Reading an antibody interface around a histidine

The most distinctive residue at this site is a histidine that both antibody chains touch at once. The target is a DUF995 domain-containing protein from Ralstonia, and the binder is an antibody Fv with a heavy and a light chain. Structures and outcomes alike are computed: a structure prediction model rates each variant's interface, and nothing is measured.

Target: MGVALLCVSTVAFAQSEFKHLSAAEIKKAIVGKKLTDGAHWSDKFMPDGTLESIMHGQVQNGRWSVRGGQLCMAYPERKKTAEECYEVWRRGQVLEYRRDGVGIAQGDLVNK

Starting design: VH: EVQLVESGGGLVQPGGSLRLSCAASGYNIRYFDTHWVRQAPGKGLEWIGGINPGRGFTIFSPKFKGRFTISADTSKNTAYLQMNSLRAEDTAVYYCARFPTLLSSGYWGQGTLVTVSS VL: DIQMTQSPSSLSASVGDRVTITCRASSSLSGNSFHWYQQKPGKAPKLLIYSVSNLQSGVPSRFSGSRSGTDFTLTISSLQPEDFATYYCQQYSKSETFGQGTKVEIK

Residues are numbered sequentially along each chain. The histidine is target His56. In the starting model, heavy Ile59 and light Tyr92 and Glu96 lie against it, while light Ser95 reaches it backbone to backbone. Nearby, heavy Arg55 forms a salt bridge with target Asp43, heavy Arg30 forms another with target Glu84, and heavy Leu103 rests on target Ala105 and Gln106. The reference is always the best design so far, beginning with this one.

The first mutant carries heavy N52Y, in CDR-H2. It ranks worse than the reference, which stays. Asn52 only grazes target Met55, whereas Tyr52 lies firmly against it, but light Ser95 loses its backbone bond to target His56. That loss may outweigh the gain, though the contacts don't settle it.

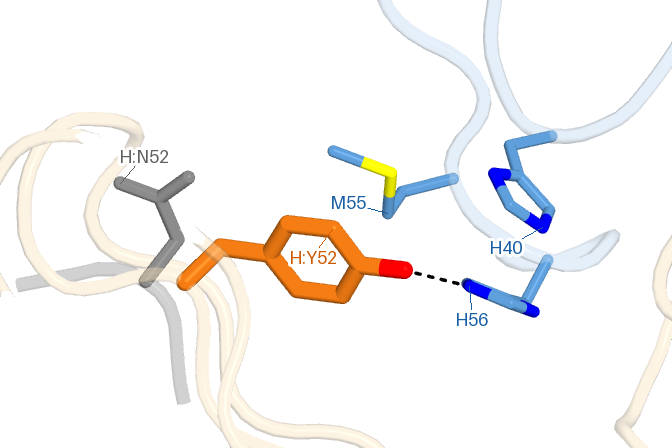
Heavy N52Y near target His40, Met55 and His56, with the old side chain gray, the new one orange and the target blue. Each close-up shows one of several predicted models, with close polar atoms joined by dashes; some don't hold up in repeat predictions, and the text doesn't count them.

The next mutant joins two CDR-L3 mutations, light S93V and K94G. Predicted affinity decreases, and the reference stays. Ser93 rests on target Ala39, while Val93 makes only slight contact. Position 94 keeps its faint contact with target His56 and Gly57 either way. The weaker hold on Ala39 may contribute, but the pair is tested together.

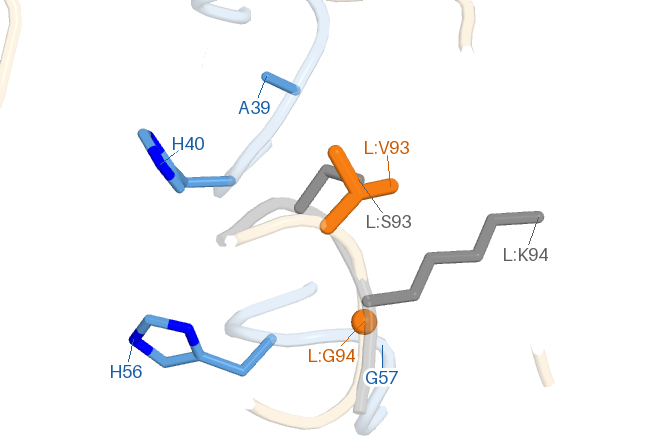
Light S93V and K94G beside target Ala39, His40, His56 and Gly57.

Four mutations come together next: heavy F57M (CDR-H2) and L103I (CDR-H3), with light Y92W and S93G (CDR-L3). The mutant is strongly disfavored by the calculation, so the reference stays. The model can't place it reliably, so only the old contacts can be read: Phe57 on target Met55, Gln60, Tyr75 and Arg78, Leu103 on Ala105 and Gln106, Tyr92 on His40 and His56, and Ser93 on Ala39. Glycine has no side chain to replace that last contact, but no single mutation can be blamed.

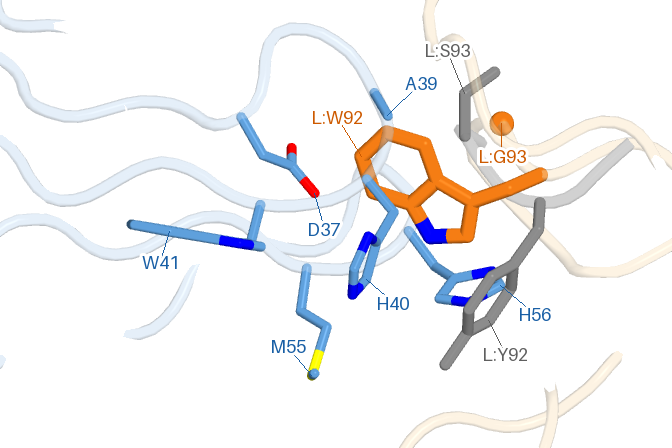
Light Y92W and S93G, with the variant laid onto the earlier design's pose, near target Asp37, Ala39, His40, Trp41, Met55 and His56.

Light S93L is tested alone, and this mutant underperforms the reference in silico; the reference stays. Ser93 sits against target Ala39, but the larger, greasy Leu93 only brushes Ala39, His56 and Gly57. The added bulk seems to find no good surface here.

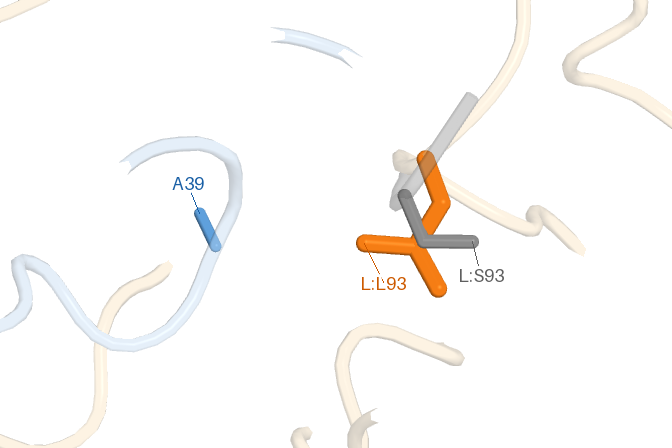
Light S93L beside target Ala39, with the old binder laid onto the new pose.

Next come heavy Y31F (CDR-H1), G54T (CDR-H2) and T101G (CDR-H3), plus light S33R (CDR-L1). Together they are predicted to be very harmful, and the reference stays. Tyr31 hydrogen-bonds to target Arg99 and lies against Arg99 and Ile104; the other three positions make only slight contacts. The mutant has no reliable placement. Phenylalanine lacks tyrosine's hydroxyl, which may matter beside Arg99, but the loss belongs to the whole group.

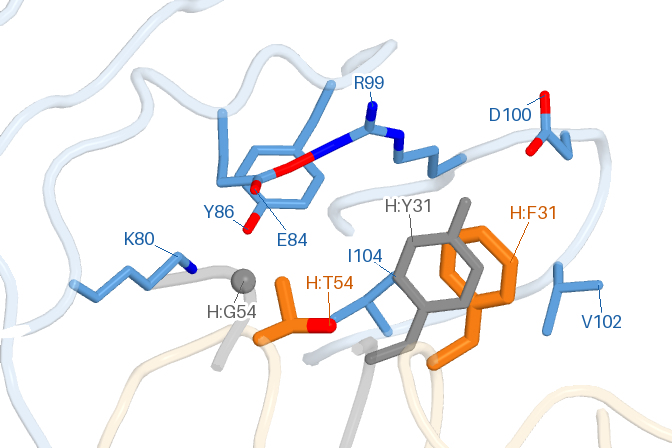
Heavy Y31F and G54T near target Lys80, Glu84, Tyr86, Arg99, Asp100, Val102 and Ile104.

A mutant with heavy T101V (CDR-H3) and light G31L and S33L (CDR-L1) also ranks worse, leaving the reference in place. Light Gly31 bonds backbone to backbone with target Gly38, Ser33 grazes Ala39 and His40, and heavy Thr101 grazes His40. The new arrangement is too uncertain to read. Two bulky leucines may crowd a close-fitting spot.

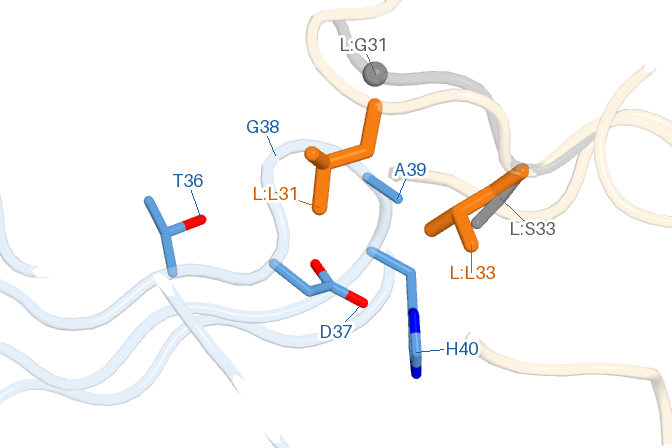
Light G31L and S33L, with the variant laid onto the earlier design's pose, near target Thr36, Asp37, Gly38, Ala39 and His40.

Heavy R55Y (CDR-H2) and L102Y (CDR-H3) now join light G31P (CDR-L1) and S93M (CDR-L3). Predicted affinity falls, and the reference stays. Arg55 pairs with target Asp43 and hydrogen-bonds to Ser53 and Tyr75; Leu102 has no steady contact, and the light positions sit by Gly38 and Ala39. The mutant's pose is unreliable, but neutral tyrosine cannot replace arginine's charge opposite Asp43, a plausible part of the loss.

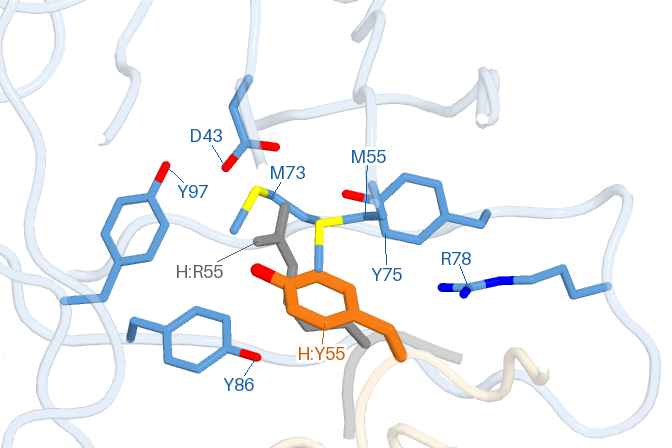
Heavy R55Y near target Asp43, Met55, Met73, Tyr75, Arg78, Tyr86 and Tyr97.

Heavy N52Y returns, this time with heavy L103I in CDR-H3. This mutant outperforms the reference in silico and replaces it. Tyr52 now lies against target Met55 and His56 and hydrogen-bonds to His56, while Ile103 keeps Ala105 and Gln106 and adds Gly103. Since N52Y alone ranks worse, L103I appears to make the difference in its presence, perhaps through a better fit of its greasy side chain.

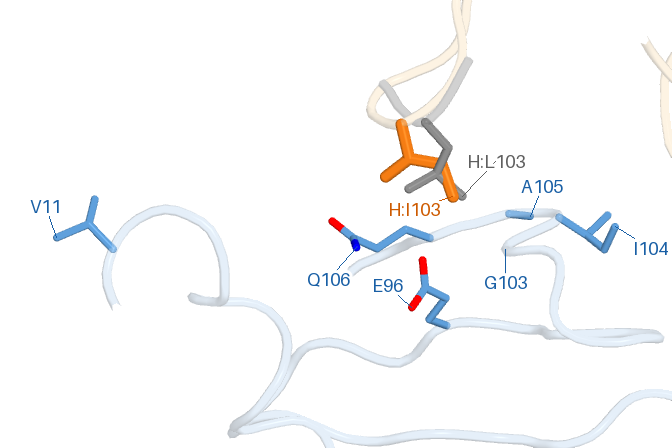
Heavy L103I near target Val11, Glu96, Gly103, Ile104, Ala105 and Gln106.

Heavy R55P, a single CDR-H2 mutation, is heavily disfavored by the calculation, so the reference stays. Arg55 holds target Asp43 by a salt bridge, hydrogen-bonds to Ser53 and Tyr75, and lies against Met55, Met73 and Tyr75. The mutant can't be placed with confidence. Proline has no charge to offer Asp43, the likeliest reason for so large a drop.

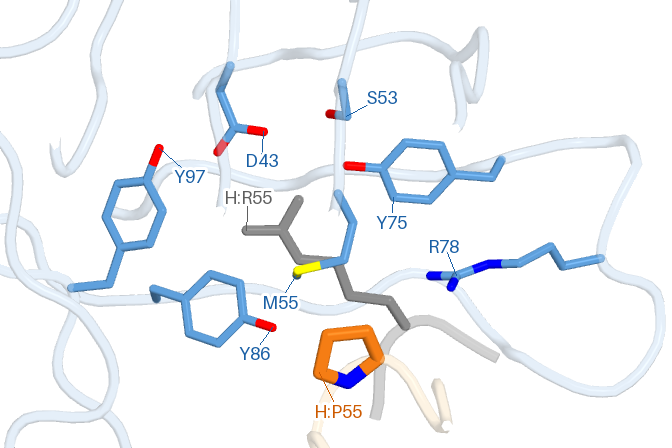
Heavy R55P near target Asp43, Ser53, Met55, Tyr75, Arg78, Tyr86 and Tyr97.

Light Y92D, alone in CDR-L3, is predicted to be helpful and becomes part of the reference. Tyr92 lies against target His40 and His56; Asp92 hydrogen-bonds to both and still touches His56. A small acidic side chain probably suits a pair of histidines, which can carry positive charge.

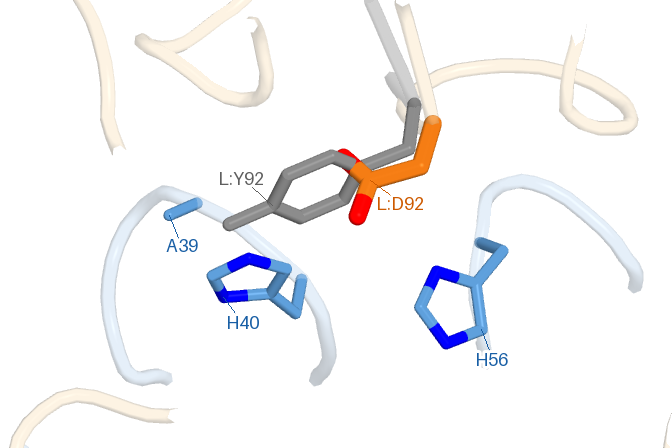
Light Y92D beside target Ala39, His40 and His56.

Heavy D33E (CDR-H1) is combined with light S33G (CDR-L1), S93V and E96S (both CDR-L3). The mutant ranks better and is the new reference. Heavy Asp33 only grazes target His56, while the longer Glu33 hydrogen-bonds to it. Light Glu96 gives up its own His56 contacts as Ser96, Gly33 touches Ala39 less than Ser33 did, and Val93 keeps a backbone bond to Gly57. Glu33 may make up for the lost Glu96, but the four mutations share the credit.

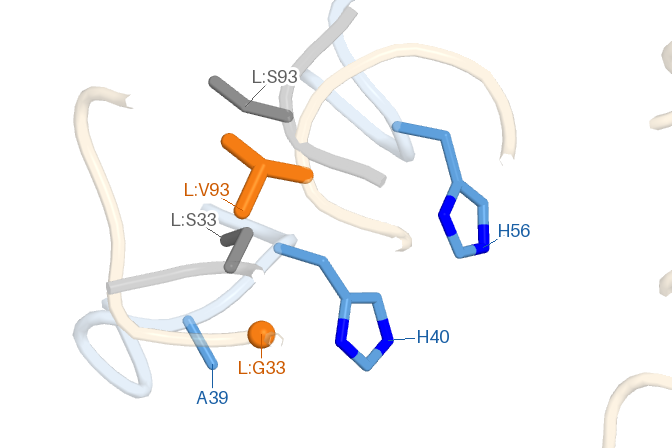
Light S93V and S33G near target Ala39, His40 and His56.

The next mutant has heavy Y31H (CDR-H1), F57W (CDR-H2) and I103Y (CDR-H3), with light V93F (CDR-L3). It ranks far worse, and the reference stays. The antibody settles differently on the target: His31 leaves Tyr86, Arg99 and Ile104 for Glu96, Gly103 and Gln106; Trp57 keeps Met55 but loses Gln60; Tyr103 shifts to Asp37, Gly38, Asp108 and Val110; and Phe93 trades its backbone bond to Gly57 for one to His40. With everything moved, the contacts can't single out a cause.

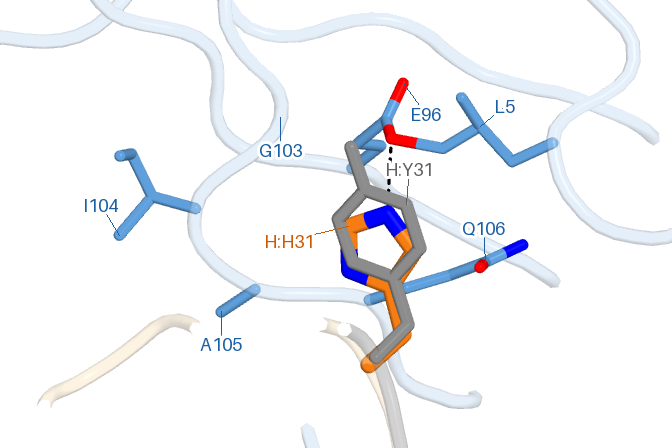
Heavy Y31H, with the old binder laid onto the new pose, near target Leu5, Glu96, Gly103, Ile104, Ala105 and Gln106.

Three light-chain mutations follow: G31S (CDR-L1), K94G and S95Y (both CDR-L3). The calculation favors this mutant, and it becomes the reference. Tyr95 hydrogen-bonds to target Gln58, where Ser95 had bonded to His56 through its backbone. Ser31 loses faint contacts with Gly38 and Ala39, and Gly94 still grazes His56. Elsewhere, heavy Tyr31 gains a hydrogen bond to Glu84. Tyrosine's longer polar side chain may explain the reach to Gln58, but the gain belongs to all three.

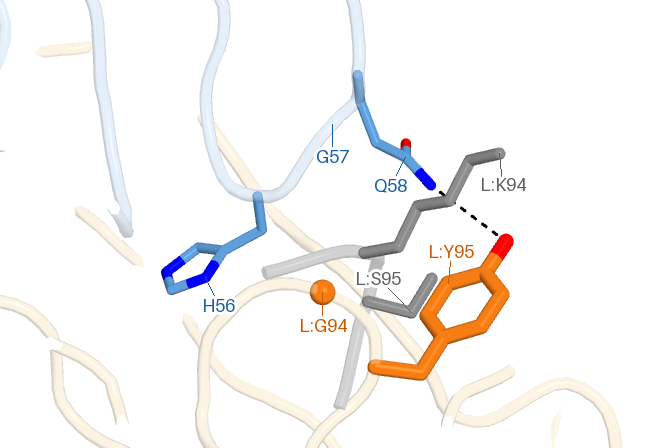
Light S95Y and K94G near target His56, Gly57 and Gln58.

Heavy Y52R (CDR-H2) and light G33I (CDR-L1) make a mutant that underperforms the reference, which stays. Arg52 keeps target Met55 and adds a salt bridge with Glu84 and a hydrogen bond to Tyr86; Ile33 lies more fully against Ala39 and His40. Yet heavy Arg30 and Tyr31 lose contacts with Glu84. The new arginine may simply compete for an acid already in use.

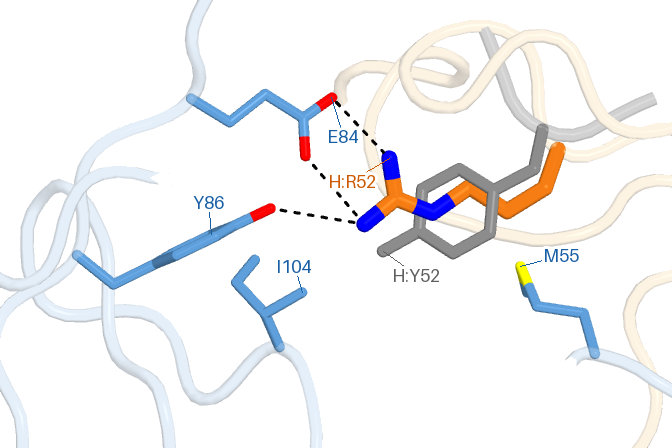
Heavy Y52R near target Met55, Glu84, Tyr86 and Ile104.

Heavy R55Y (CDR-H2) returns with light N32Q (CDR-L1) and D92S (CDR-L3). Predicted affinity decreases sharply, and the reference stays. Tyr55 still hydrogen-bonds to target Asp43, but the salt bridge is gone. Gln32 loses a bond to the backbone of Asp37, and Ser92 keeps its bonds to His40 and His56 but no longer lies against His40. Lost charge at positions 55 and 92 may explain much of this, though the mutations aren't separated.

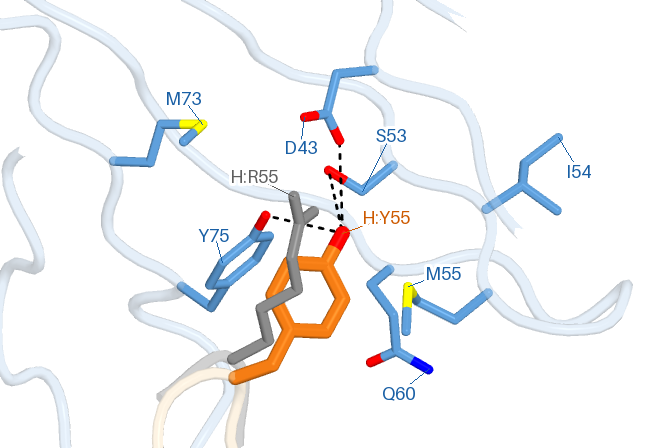
Heavy R55Y near target Asp43, Ser53, Ile54, Met55, Gln60, Met73 and Tyr75.

Heavy R55L and G56H (CDR-H2) come with light S30L (CDR-L1). This mutant ranks far worse, so the reference stays. The whole antibody shifts: Leu55 leaves Asp43 and lies against target Trp41 and Ala105, His56 of the heavy chain finds no steady partner, and Leu30 loses the bond Ser30 makes to the backbone of Gly38. Greasy leucine cannot pair with Asp43, which may help explain the shift.

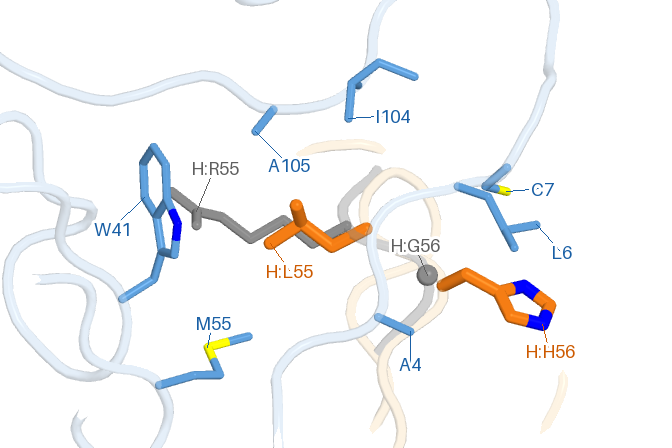
Heavy R55L and G56H, with the old binder laid onto the new pose, near target Ala4, Leu6, Cys7, Trp41, Met55, Ile104 and Ala105.

Heavy Y52L (CDR-H2) and I103F (CDR-H3) join light S30Q and N32S (CDR-L1). Together they are predicted to be harmless, level with the reference, which stays. Phe103 keeps target Glu96, Gly103, Ala105 and Gln106 and adds Ile104. Leu52 touches Met55 less than Tyr52 does, and Gln30 and Ser32 lose hydrogen bonds to the backbones of Gly38 and Asp37. Gains and losses may cancel.

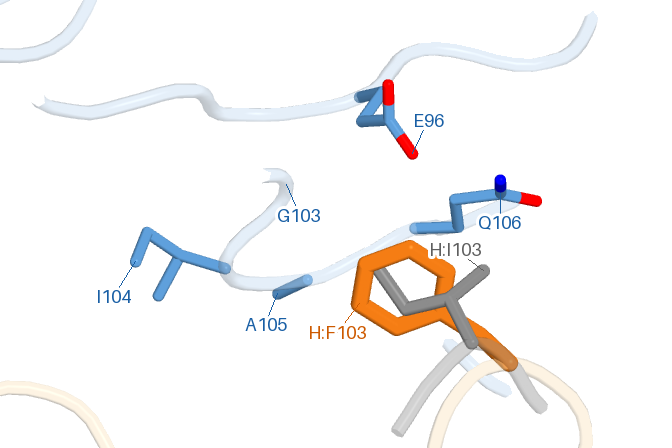
Heavy I103F near target Glu96, Gly103, Ile104, Ala105 and Gln106.

The best design overall is therefore the reference set by light G31S, K94G and S95Y, and it ranks far better than the starting design.

Final design: VH: EVQLVESGGGLVQPGGSLRLSCAASGYNIRYFETHWVRQAPGKGLEWIGGIYPGRGFTIFSPKFKGRFTISADTSKNTAYLQMNSLRAEDTAVYYCARFPTLISSGYWGQGTLVTVSS VL: DIQMTQSPSSLSASVGDRVTITCRASSSLSSNGFHWYQQKPGKAPKLLIYSVSNLQSGVPSRFSGSRSGTDFTLTISSLQPEDFATYYCQQDVGYSTFGQGTKVEIK

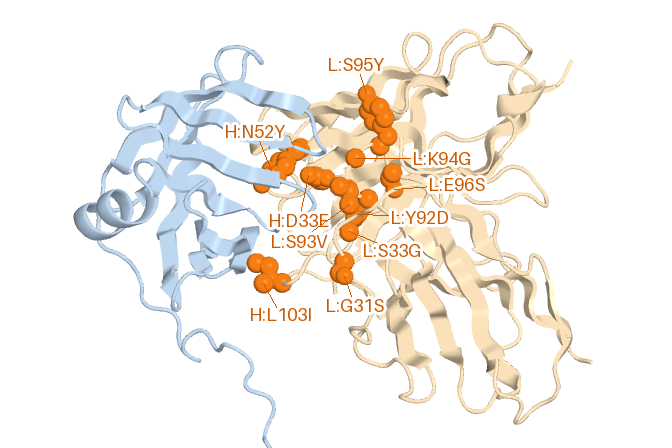
The whole final complex, target pale blue and binder pale orange, with side chains that differ from the start as orange spheres.

What do the predictions favor against this target? Above all, a positive charge at heavy 55 to meet target Asp43: proline alone is costly there, and the mutants with tyrosine or leucine also lose. At light 92, beside target His40 and His56, they favor a small acid over tyrosine. Heavy 103 wants a greasy side chain against target Gly103, Ala105 and Gln106; isoleucine does well alongside Tyr52, and phenylalanine comes out level within a group.

Other lessons are less certain because the mutations came together. Glutamate at heavy 33 and tyrosine at light 95 give polar partners to target His56 and Gln58. Heavy Tyr31 combines an aromatic ring with a hydroxyl near target Glu84 and Arg99, and both mutants that replace it fare badly. Light 33 seems to prefer something small, since the mutants with arginine, leucine or isoleucine all rank worse. Light 93 depends on its surroundings: valine appears in both a losing and a winning group, while leucine alone is disfavored. The predictions advise against giving up the charge facing Asp43, adding bulk beside Ala39, or crowding a second arginine onto Glu84.